Interviewer: What is the target?

Designer: It is a metazoan transcription elongation factor 1 homolog, and the binder is an antibody Fv. Structures and binding outcomes here are all computed, not measured.

Interviewer: The target sequence is MGQRKSKPKPPPKKKMTGILETQFTCPFCNHEKSCDVKMDRARNTGVISCTVCLEDFQTPIKCQSESVDVYSDWIDAFEAANQ

The starting Fv is VH: QVQLVESGPALVKPTQTLTLTCSFSGFSVSSSSLIISWIRQPPGKALEWLALIYQFDIKRYSSSLKTRLTISKDTSKSQVVLTMTNMDPVDTATYYCARIEKYREEGSVAFDLWGRGTLVTVSS VL: QPVLTQPPSASGTPGQRVTISCSGSSSLPEDYSASWYQQVPGTAPKLLIYGNSNRPSGVPDRFSGSKSATSASLAISGLQSEDEADYYCAAVDTSDGNSFVFGGGTKLTVL

Computed backbone of the complex, before any changes:
């Protein structure tokens, strides 16, 4: 069970390779639509990075994971580090 | 004490592949925050960004040159390597490696440490 | 491709204040942080300003940076002969797949 605290709704799955439509706001610099997600399903690893401030994060993923789940994990880690 | 040093051939023939090495010392190569970039400058012209590499094998390339560029990191040798295929006389330039520093309070980045550069001439 | 526009040259006399502008061609400048570099001819660039207005350690406080909505500026007060160099602005560029763009450079002459 994945807990998705304060997350945006996942994008529709079937609009081409609509990764660009789900670009996210960086928690460090707050620049909108600045984050790239790479999903390495062979290694069960998701990587997200900001194209503006170059902050990044790596997290495990499952076969059903989506880019928004990687972003949510990043936000959760960011919030935990700032408490 | 902290240094970046570029090395590679001074002269390359057209169509050959250029391989440049950036060697760094005076800081931990295993640091996950180390970001290395390549920039070039044709004689008498402006700086042009080429590529960067940092942790998790994240790599980015100039959109105009991306089909010709490959960047890689060898942490065991404290080196970053840039390869540029199909060299042409217009690629004659001084090639720099530089460190990108993250300024988290600002949410910004900048090239805070530069190598001395290495001039690569592509013969006509 | 996004362009950062700088005047190709600037000049001043010792003791004066000189300002170099850097402006973008689109909405890119509104969303970017500028950095500034000094390049003495024959040498590598040196960081002067990051995050629009911050000086790294070792840069004299007579160098200052600022940003308005669409342009960034580098100001050099108390101009000295050793300030004669080329000056470049840079910014992150996300609009066409690049990570960075440099301005065309400004050659500063100290008269």
């Amino acid at each position: 069970m994945g807990q998705r605290k304060s997350k945006p709704k996942p994008p529709p799955k079937k609009k081409m390779t609509g990764i660009l439509e789900t670009q996210f706001t960086c928690p460090f610099c707050n620049h909108e639509k600045s984050c790239d997600v790479k999903m390495d399903r062979a290694r069960n690893t998701g990587v997200i990075s900001c194209t503006v401030c170059l902050e990044d994060f790596q997290t495990p993923i499952k076969c059903q994971s989506e880019s928004v789940d990687v972003y949510s994990d990043w936000i959760d880690a960011f919030e935990a580090a700032n408490q | 004490q902290v240094q970046l040093v570029e090395s590679g051939p001074a002269l390359v023939k057209p169509t050959q592949t250029l391989t440049l090495t950036c060697s760094f010392s005076g800081f931990s190569v295993s640091s996950s925050s180390l970001i290395i970039s390549w920039i070039r400058q044709p004689p008498g012209k402006a700086l042009e960004w080429l590529a960067l590499i940092y942790q998790f094998d994240i790599k980015r390339y100039s959109s105009s040159l991306k089909t010709r560029l490959t960047i890689s990191k060898d942490t065991s040798k404290s080196q970053v390597v840039l390869t540029m295929t199909n060299m042409d006389p217009v690629d004659t330039a001084t090639y720099y490696c530089a460190r990108i520093e993250k300024y988290r309070e600002e949410g910004s980045v900048a090239f805070d440490l530069w190598g001395r550069g290495t001039l690569v001439t592509v013969s006509s | 491709q996004p362009v950062l526009t700088q005047p190709p040259s600037a000049s001043g006399t010792p003791g004066q204040r000189v300002t170099i502008s850097c402006s973008g061609s689109s909405s890119l400048p509104e969303d970017y942080s500028a950095s500034w570099y000094q390049q003495v001819p024959g040498t590598a660039p040196k960081l002067l300003i990051y995050g629009n207005s911050n000086r790294p350690s070792g840069v004299p406080d007579r160098f200052s940076g600022s940003k308005s909505a669409t342009s960034a500026s580098l100001a050099i007060s108390g101009l000295q002969s050793e300030d004669e160099a080329d000056y470049y602005c840079a910014a992150v560029d996300t609009s066409d797949g690049n990570s960075f763009v440099f301005g065309g450079g400004t050659k500063l002459t100290v008269l």

Where is the site?

Designer: It covers target strand residues D36, K38, V47, S49, C50 and L54 through Q58, plus loop residues including F28, C29, H31 and T51 through C53. Numbering is sequential along each chain. Binder residues are marked VH or VL; the rest are the target's.

Interviewer: What does VL V92→S do in CDR-L3?

Designer: Computed binding is essentially unchanged, so the baseline, our best design so far, stays. Packing against V52 gives way to a hydrogen bond with its backbone, apparently an even trade.

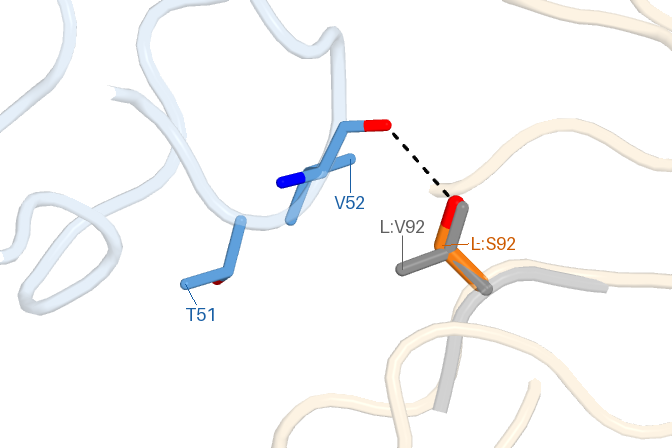
VL V92→S near T51 and V52, with the old side chain gray, the new orange and target residues blue. Only one of the repeated predictions is pictured each time, with dashes for its possible hydrogen bonds; the discussion ignores those that don't recur across predictions.

Interviewer: And VH G107→W, in CDR-H3?

Designer: It comes out level in the prediction and is not kept. Glycine grazes C29 and C53, while tryptophan lies against F28, C29 and E55. Contacts elsewhere come and go, so more bulk brings no net gain.

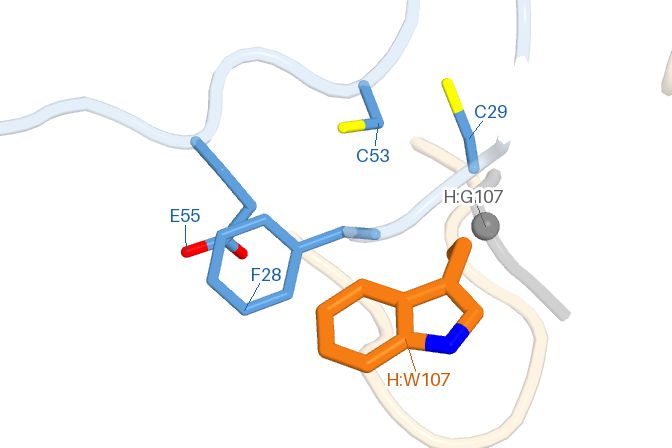
VH G107→W near F28, C29, C53 and E55.

Interviewer: What about VL S99→I, in CDR-L3?

Designer: Computed binding goes up, making this the baseline. Serine has no stable contact, but isoleucine reaches T51, displacing VL T94 as its partner. A branched hydrocarbon plausibly suits threonine's methyl group.

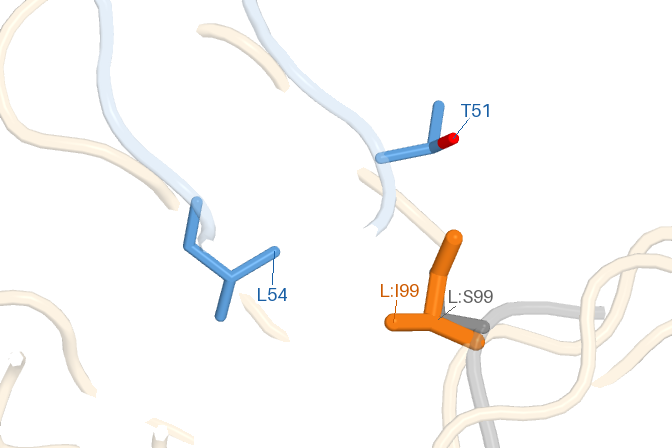
VL S99→I near T51 and L54.

Interviewer: How does VH K102→Y fare in CDR-H3?

Designer: It comes out far behind in the prediction. Lysine forms a salt bridge with E55, which neutral tyrosine cannot. The variant has no reliable pose, so that explanation is an inference.

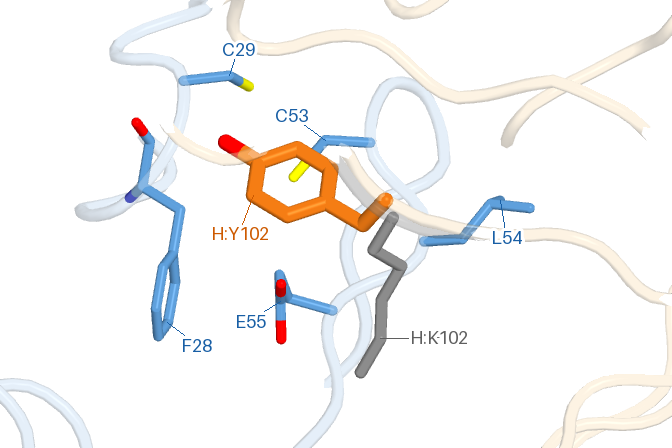
VH K102→Y, overlaid on the earlier pose, near F28, E55 and their neighbors.

Interviewer: And VH Y54→W with VH F56→L, in CDR-H2?

Designer: Computed binding goes down. The tyrosine covers S49, L54 and D56, and the phenylalanine covers V47 and D56 through Q58. Their replacements cannot be placed confidently, and neither can be blamed alone.

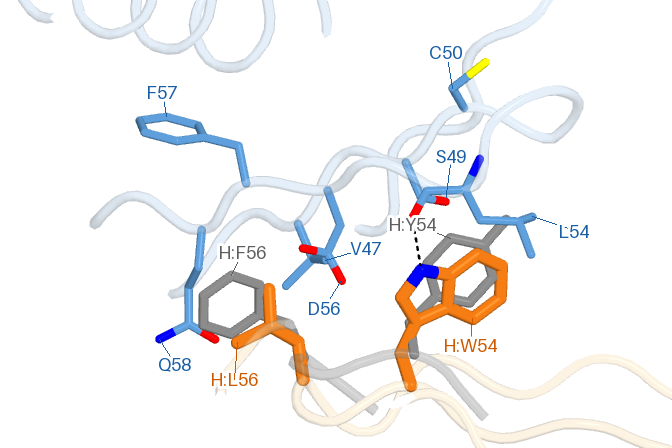
VH Y54→W and F56→L near V47, S49, L54 and D56 through Q58.

Interviewer: What does VL Y32→R do in CDR-L1?

Designer: It comes out ahead in the prediction and joins the baseline. Arginine's long stem rests on V52 as tyrosine did, and VL T94 regains T51. These small changes do not clearly explain the gain.

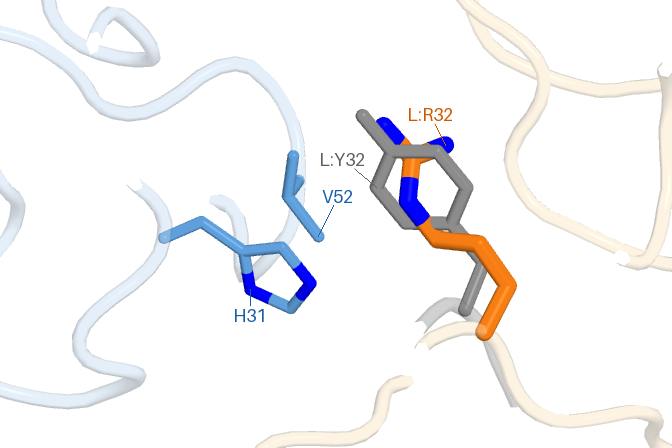
VL Y32→R near H31 and V52.

Interviewer: How about VH R60→L in CDR-H2 with VL I99→L?

Designer: Computed binding goes down sharply. Arginine's salt bridge to D36 and hydrogen bond to S49 vanish, leaving a leucine that only brushes L54. The VL leucine loses T51, so either substitution could be responsible.

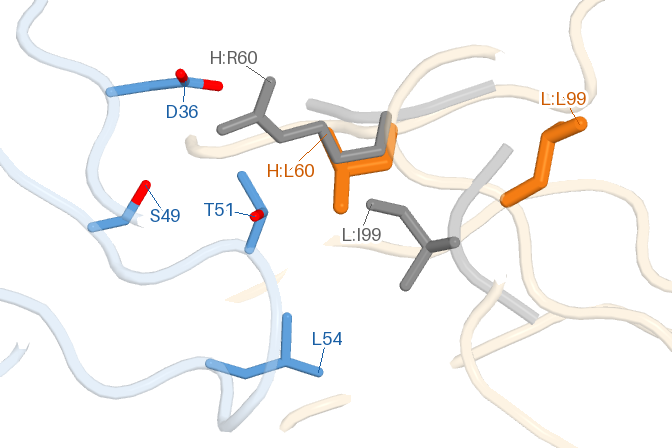
VH R60→L and VL I99→L near D36, S49, T51 and L54.

Interviewer: And VH I35→E, in CDR-H1?

Designer: That variant comes out behind in the prediction. Isoleucine sits against hydrophobic L54, whereas glutamate brings a negative charge near D56, probably causing repulsion.

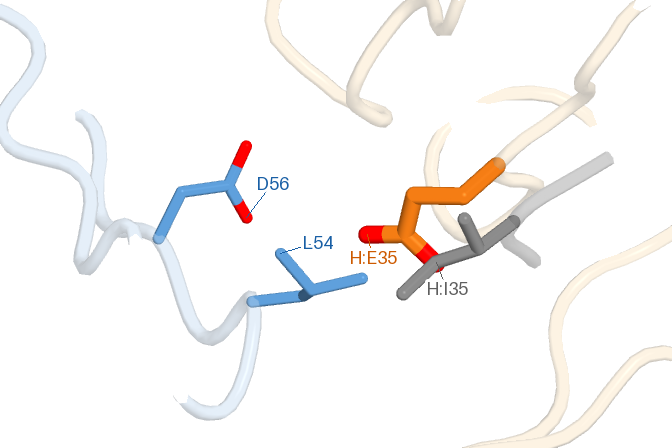
VH I35→E near L54 and D56.

Interviewer: What happens with VH F56→Y and VH G107→S together?

Designer: Computed binding goes up, and both enter the baseline. Tyrosine preserves the ring's packing and the backbone hydrogen bond to D56. Serine settles against C29, and VL R32 gains a hydrogen bond to H31. The credit cannot be divided between the substitutions.

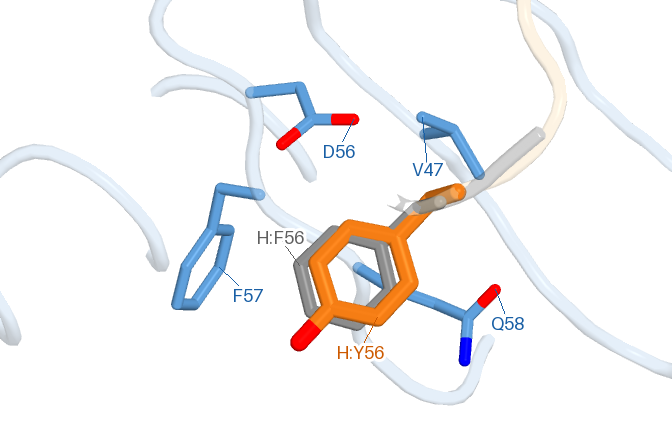
VH F56→Y near V47, D56, F57 and Q58.

Interviewer: What about VH Q55→R, in CDR-H2?

Designer: It comes out behind in the prediction. Glutamine hardly reaches D56, and arginine makes a salt bridge with it. However, VH R104 loses F28 and its own bridge to E55, which may outweigh the gain.

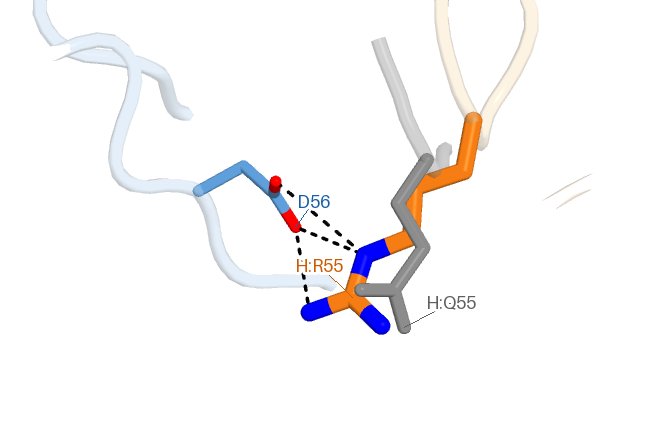
VH Q55→R near D56.

Interviewer: And VH S31→D, in CDR-H1?

Designer: Computed binding goes down a long way. Neither residue holds a contact with the target, so contacts do not explain it.

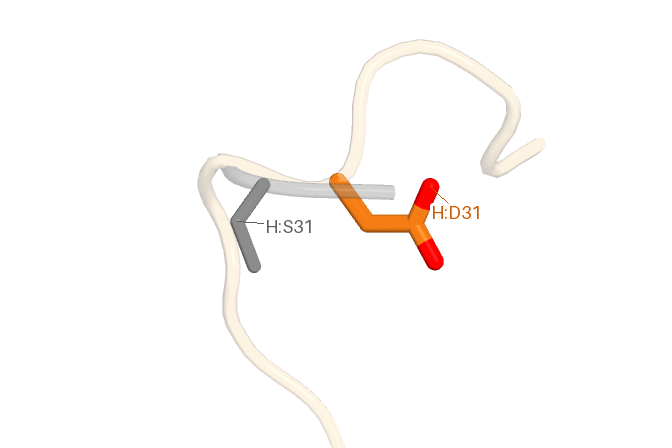
VH S31→D, with no target residue close enough to draw.

Interviewer: How does VH R60→N do?

Designer: Computed binding goes down. Short, neutral asparagine keeps neither the D36 bridge nor the S49 hydrogen bond. This single substitution suggests that arginine's reach and charge matter.

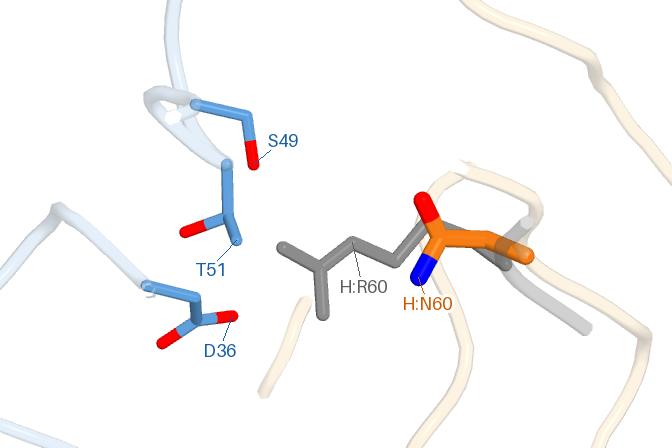
VH R60→N near D36, S49 and T51.

Interviewer: And VH Y54→V with VH I58→L, in CDR-H2?

Designer: The pair comes out well behind in the prediction. Valine touches only D56, giving up S49, L54 and tyrosine's hydrogen bond to the C50 backbone. Leucine retains K38, V47 and S49 and adds I48. The lost ring looks the likelier cause, though it is not isolated here.

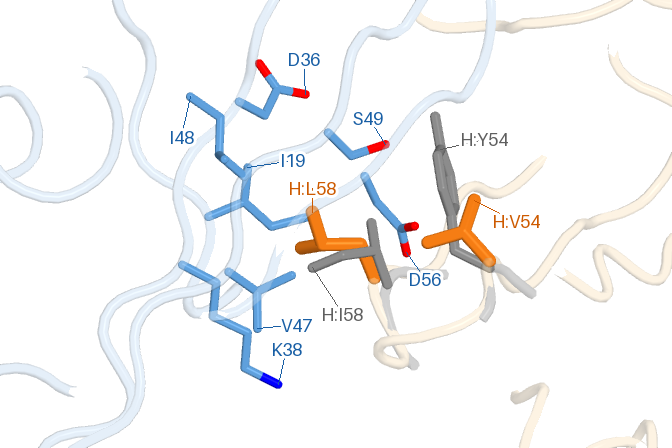
VH Y54→V and I58→L near K38, V47, I48, S49 and D56.

Interviewer: What about VH Y54→N alone?

Designer: Computed binding goes down steeply. Asparagine hydrogen-bonds to D56, but tyrosine's packing and C50 bond disappear. A small polar group apparently cannot replace that broad ring.

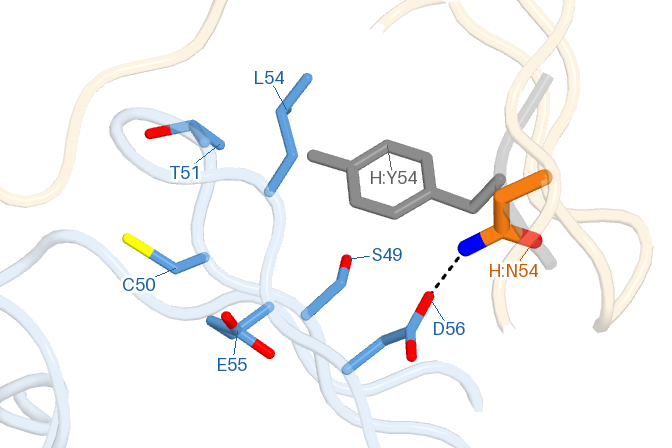
VH Y54→N near S49, C50, L54 and D56.

Interviewer: And VH Y54→M with VH Y56→S?

Designer: This comes out far behind in the prediction. Methionine retains the packing but not the C50 bond. Serine hydrogen-bonds to D56 but abandons V47, F57 and Q58. Either loss may contribute.

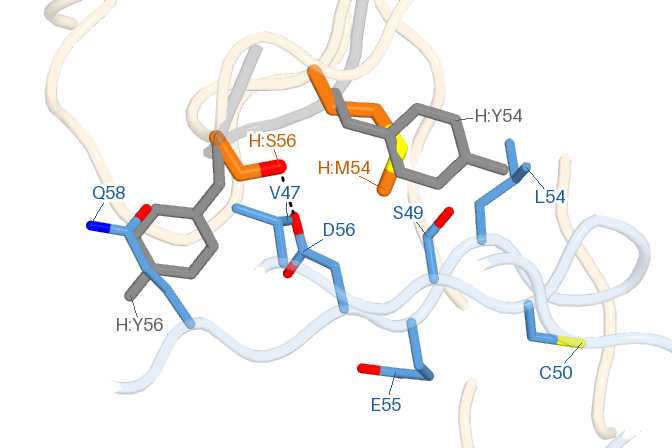
VH Y54→M and Y56→S near V47, C50, L54, D56 and Q58.

Interviewer: What does VH S33→D do in CDR-H1?

Designer: Computed binding goes down heavily. Neither residue steadily touches the target, yet VH Y54 loses its C50 bond and VH Y56 its backbone bond to D56. The added charge may shift CDR-H2 indirectly.

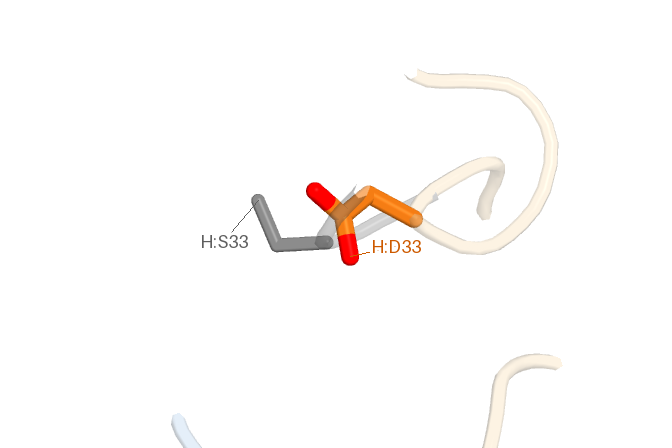
VH S33→D, with no target residue close enough to draw.

Interviewer: How about VL T94→Y, in CDR-L3?

Designer: It comes out a long way behind in the prediction. Threonine fits against T51, while tyrosine merely skims K33. The same CDR-H2 bonds break, suggesting that the bulky ring disturbs the whole fit.

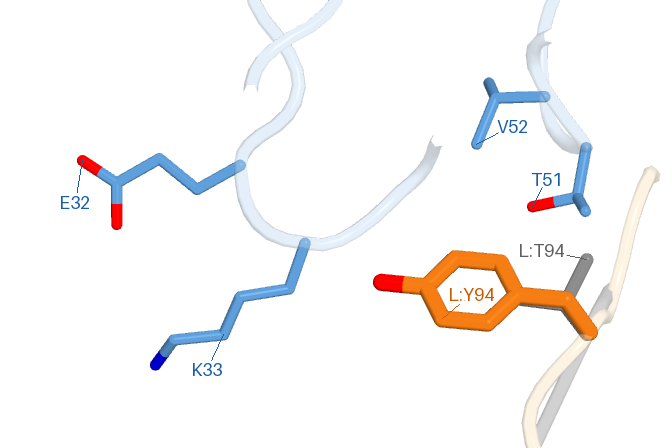
VL T94→Y near E32, K33, T51 and V52.

Interviewer: And VH Q55→I?

Designer: Computed binding goes down substantially. Glutamine's faint contact with D56 disappears, and the flanking tyrosines lose their bonds to C50 and D56 despite new contacts elsewhere. This position may help shape the loop.

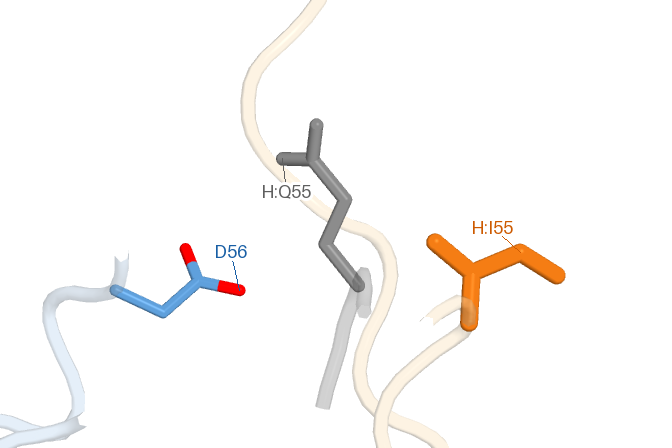
VH Q55→I near D56.

Interviewer: Which design is best overall?

Designer: The one carrying VH F56→Y, VH G107→S, VL Y32→R and VL S99→I. It comes out far ahead of the start in the prediction, with a moderately confident interface.

Its sequence is VH: QVQLVESGPALVKPTQTLTLTCSFSGFSVSSSSLIISWIRQPPGKALEWLALIYQYDIKRYSSSLKTRLTISKDTSKSQVVLTMTNMDPVDTATYYCARIEKYREESSVAFDLWGRGTLVTVSS VL: QPVLTQPPSASGTPGQRVTISCSGSSSLPEDRSASWYQQVPGTAPKLLIYGNSNRPSGVPDRFSGSKSATSASLAISGLQSEDEADYYCAAVDTSDGNIFVFGGGTKLTVL

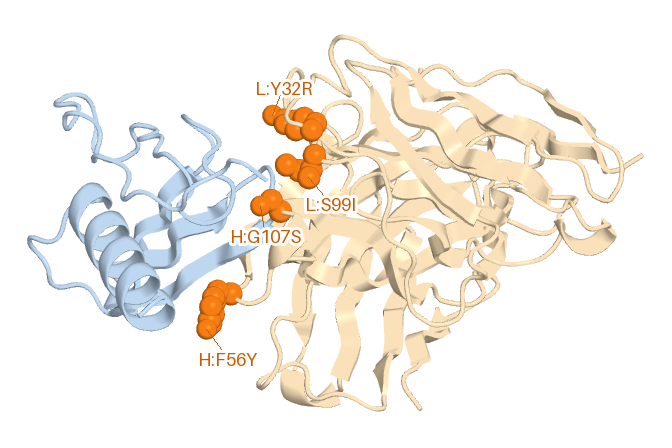
The final complex, with the target pale blue, the binder pale orange and changed side chains as orange spheres.

Interviewer: What does this target want from a binder?

Designer: The predictions favor aromatic rings along its strands: tyrosine at VH 54, which also bonds to the C50 backbone, and tyrosine or phenylalanine at VH 56. They favor long, positive side chains facing its acids, with VH R60 at D36, and VH K102 and R104 at E55. Hydrophobic VH I100, VH V109 and VL F100 surround L54, while VL I99 and T94 meet T51, and VL R32 meets H31 and V52.

They disfavor acids at the CDR-H1 positions tried, a bulky ring at VL 94, and arginine or isoleucine at VH 55. A new contact is worth having only if the established ones largely survive it.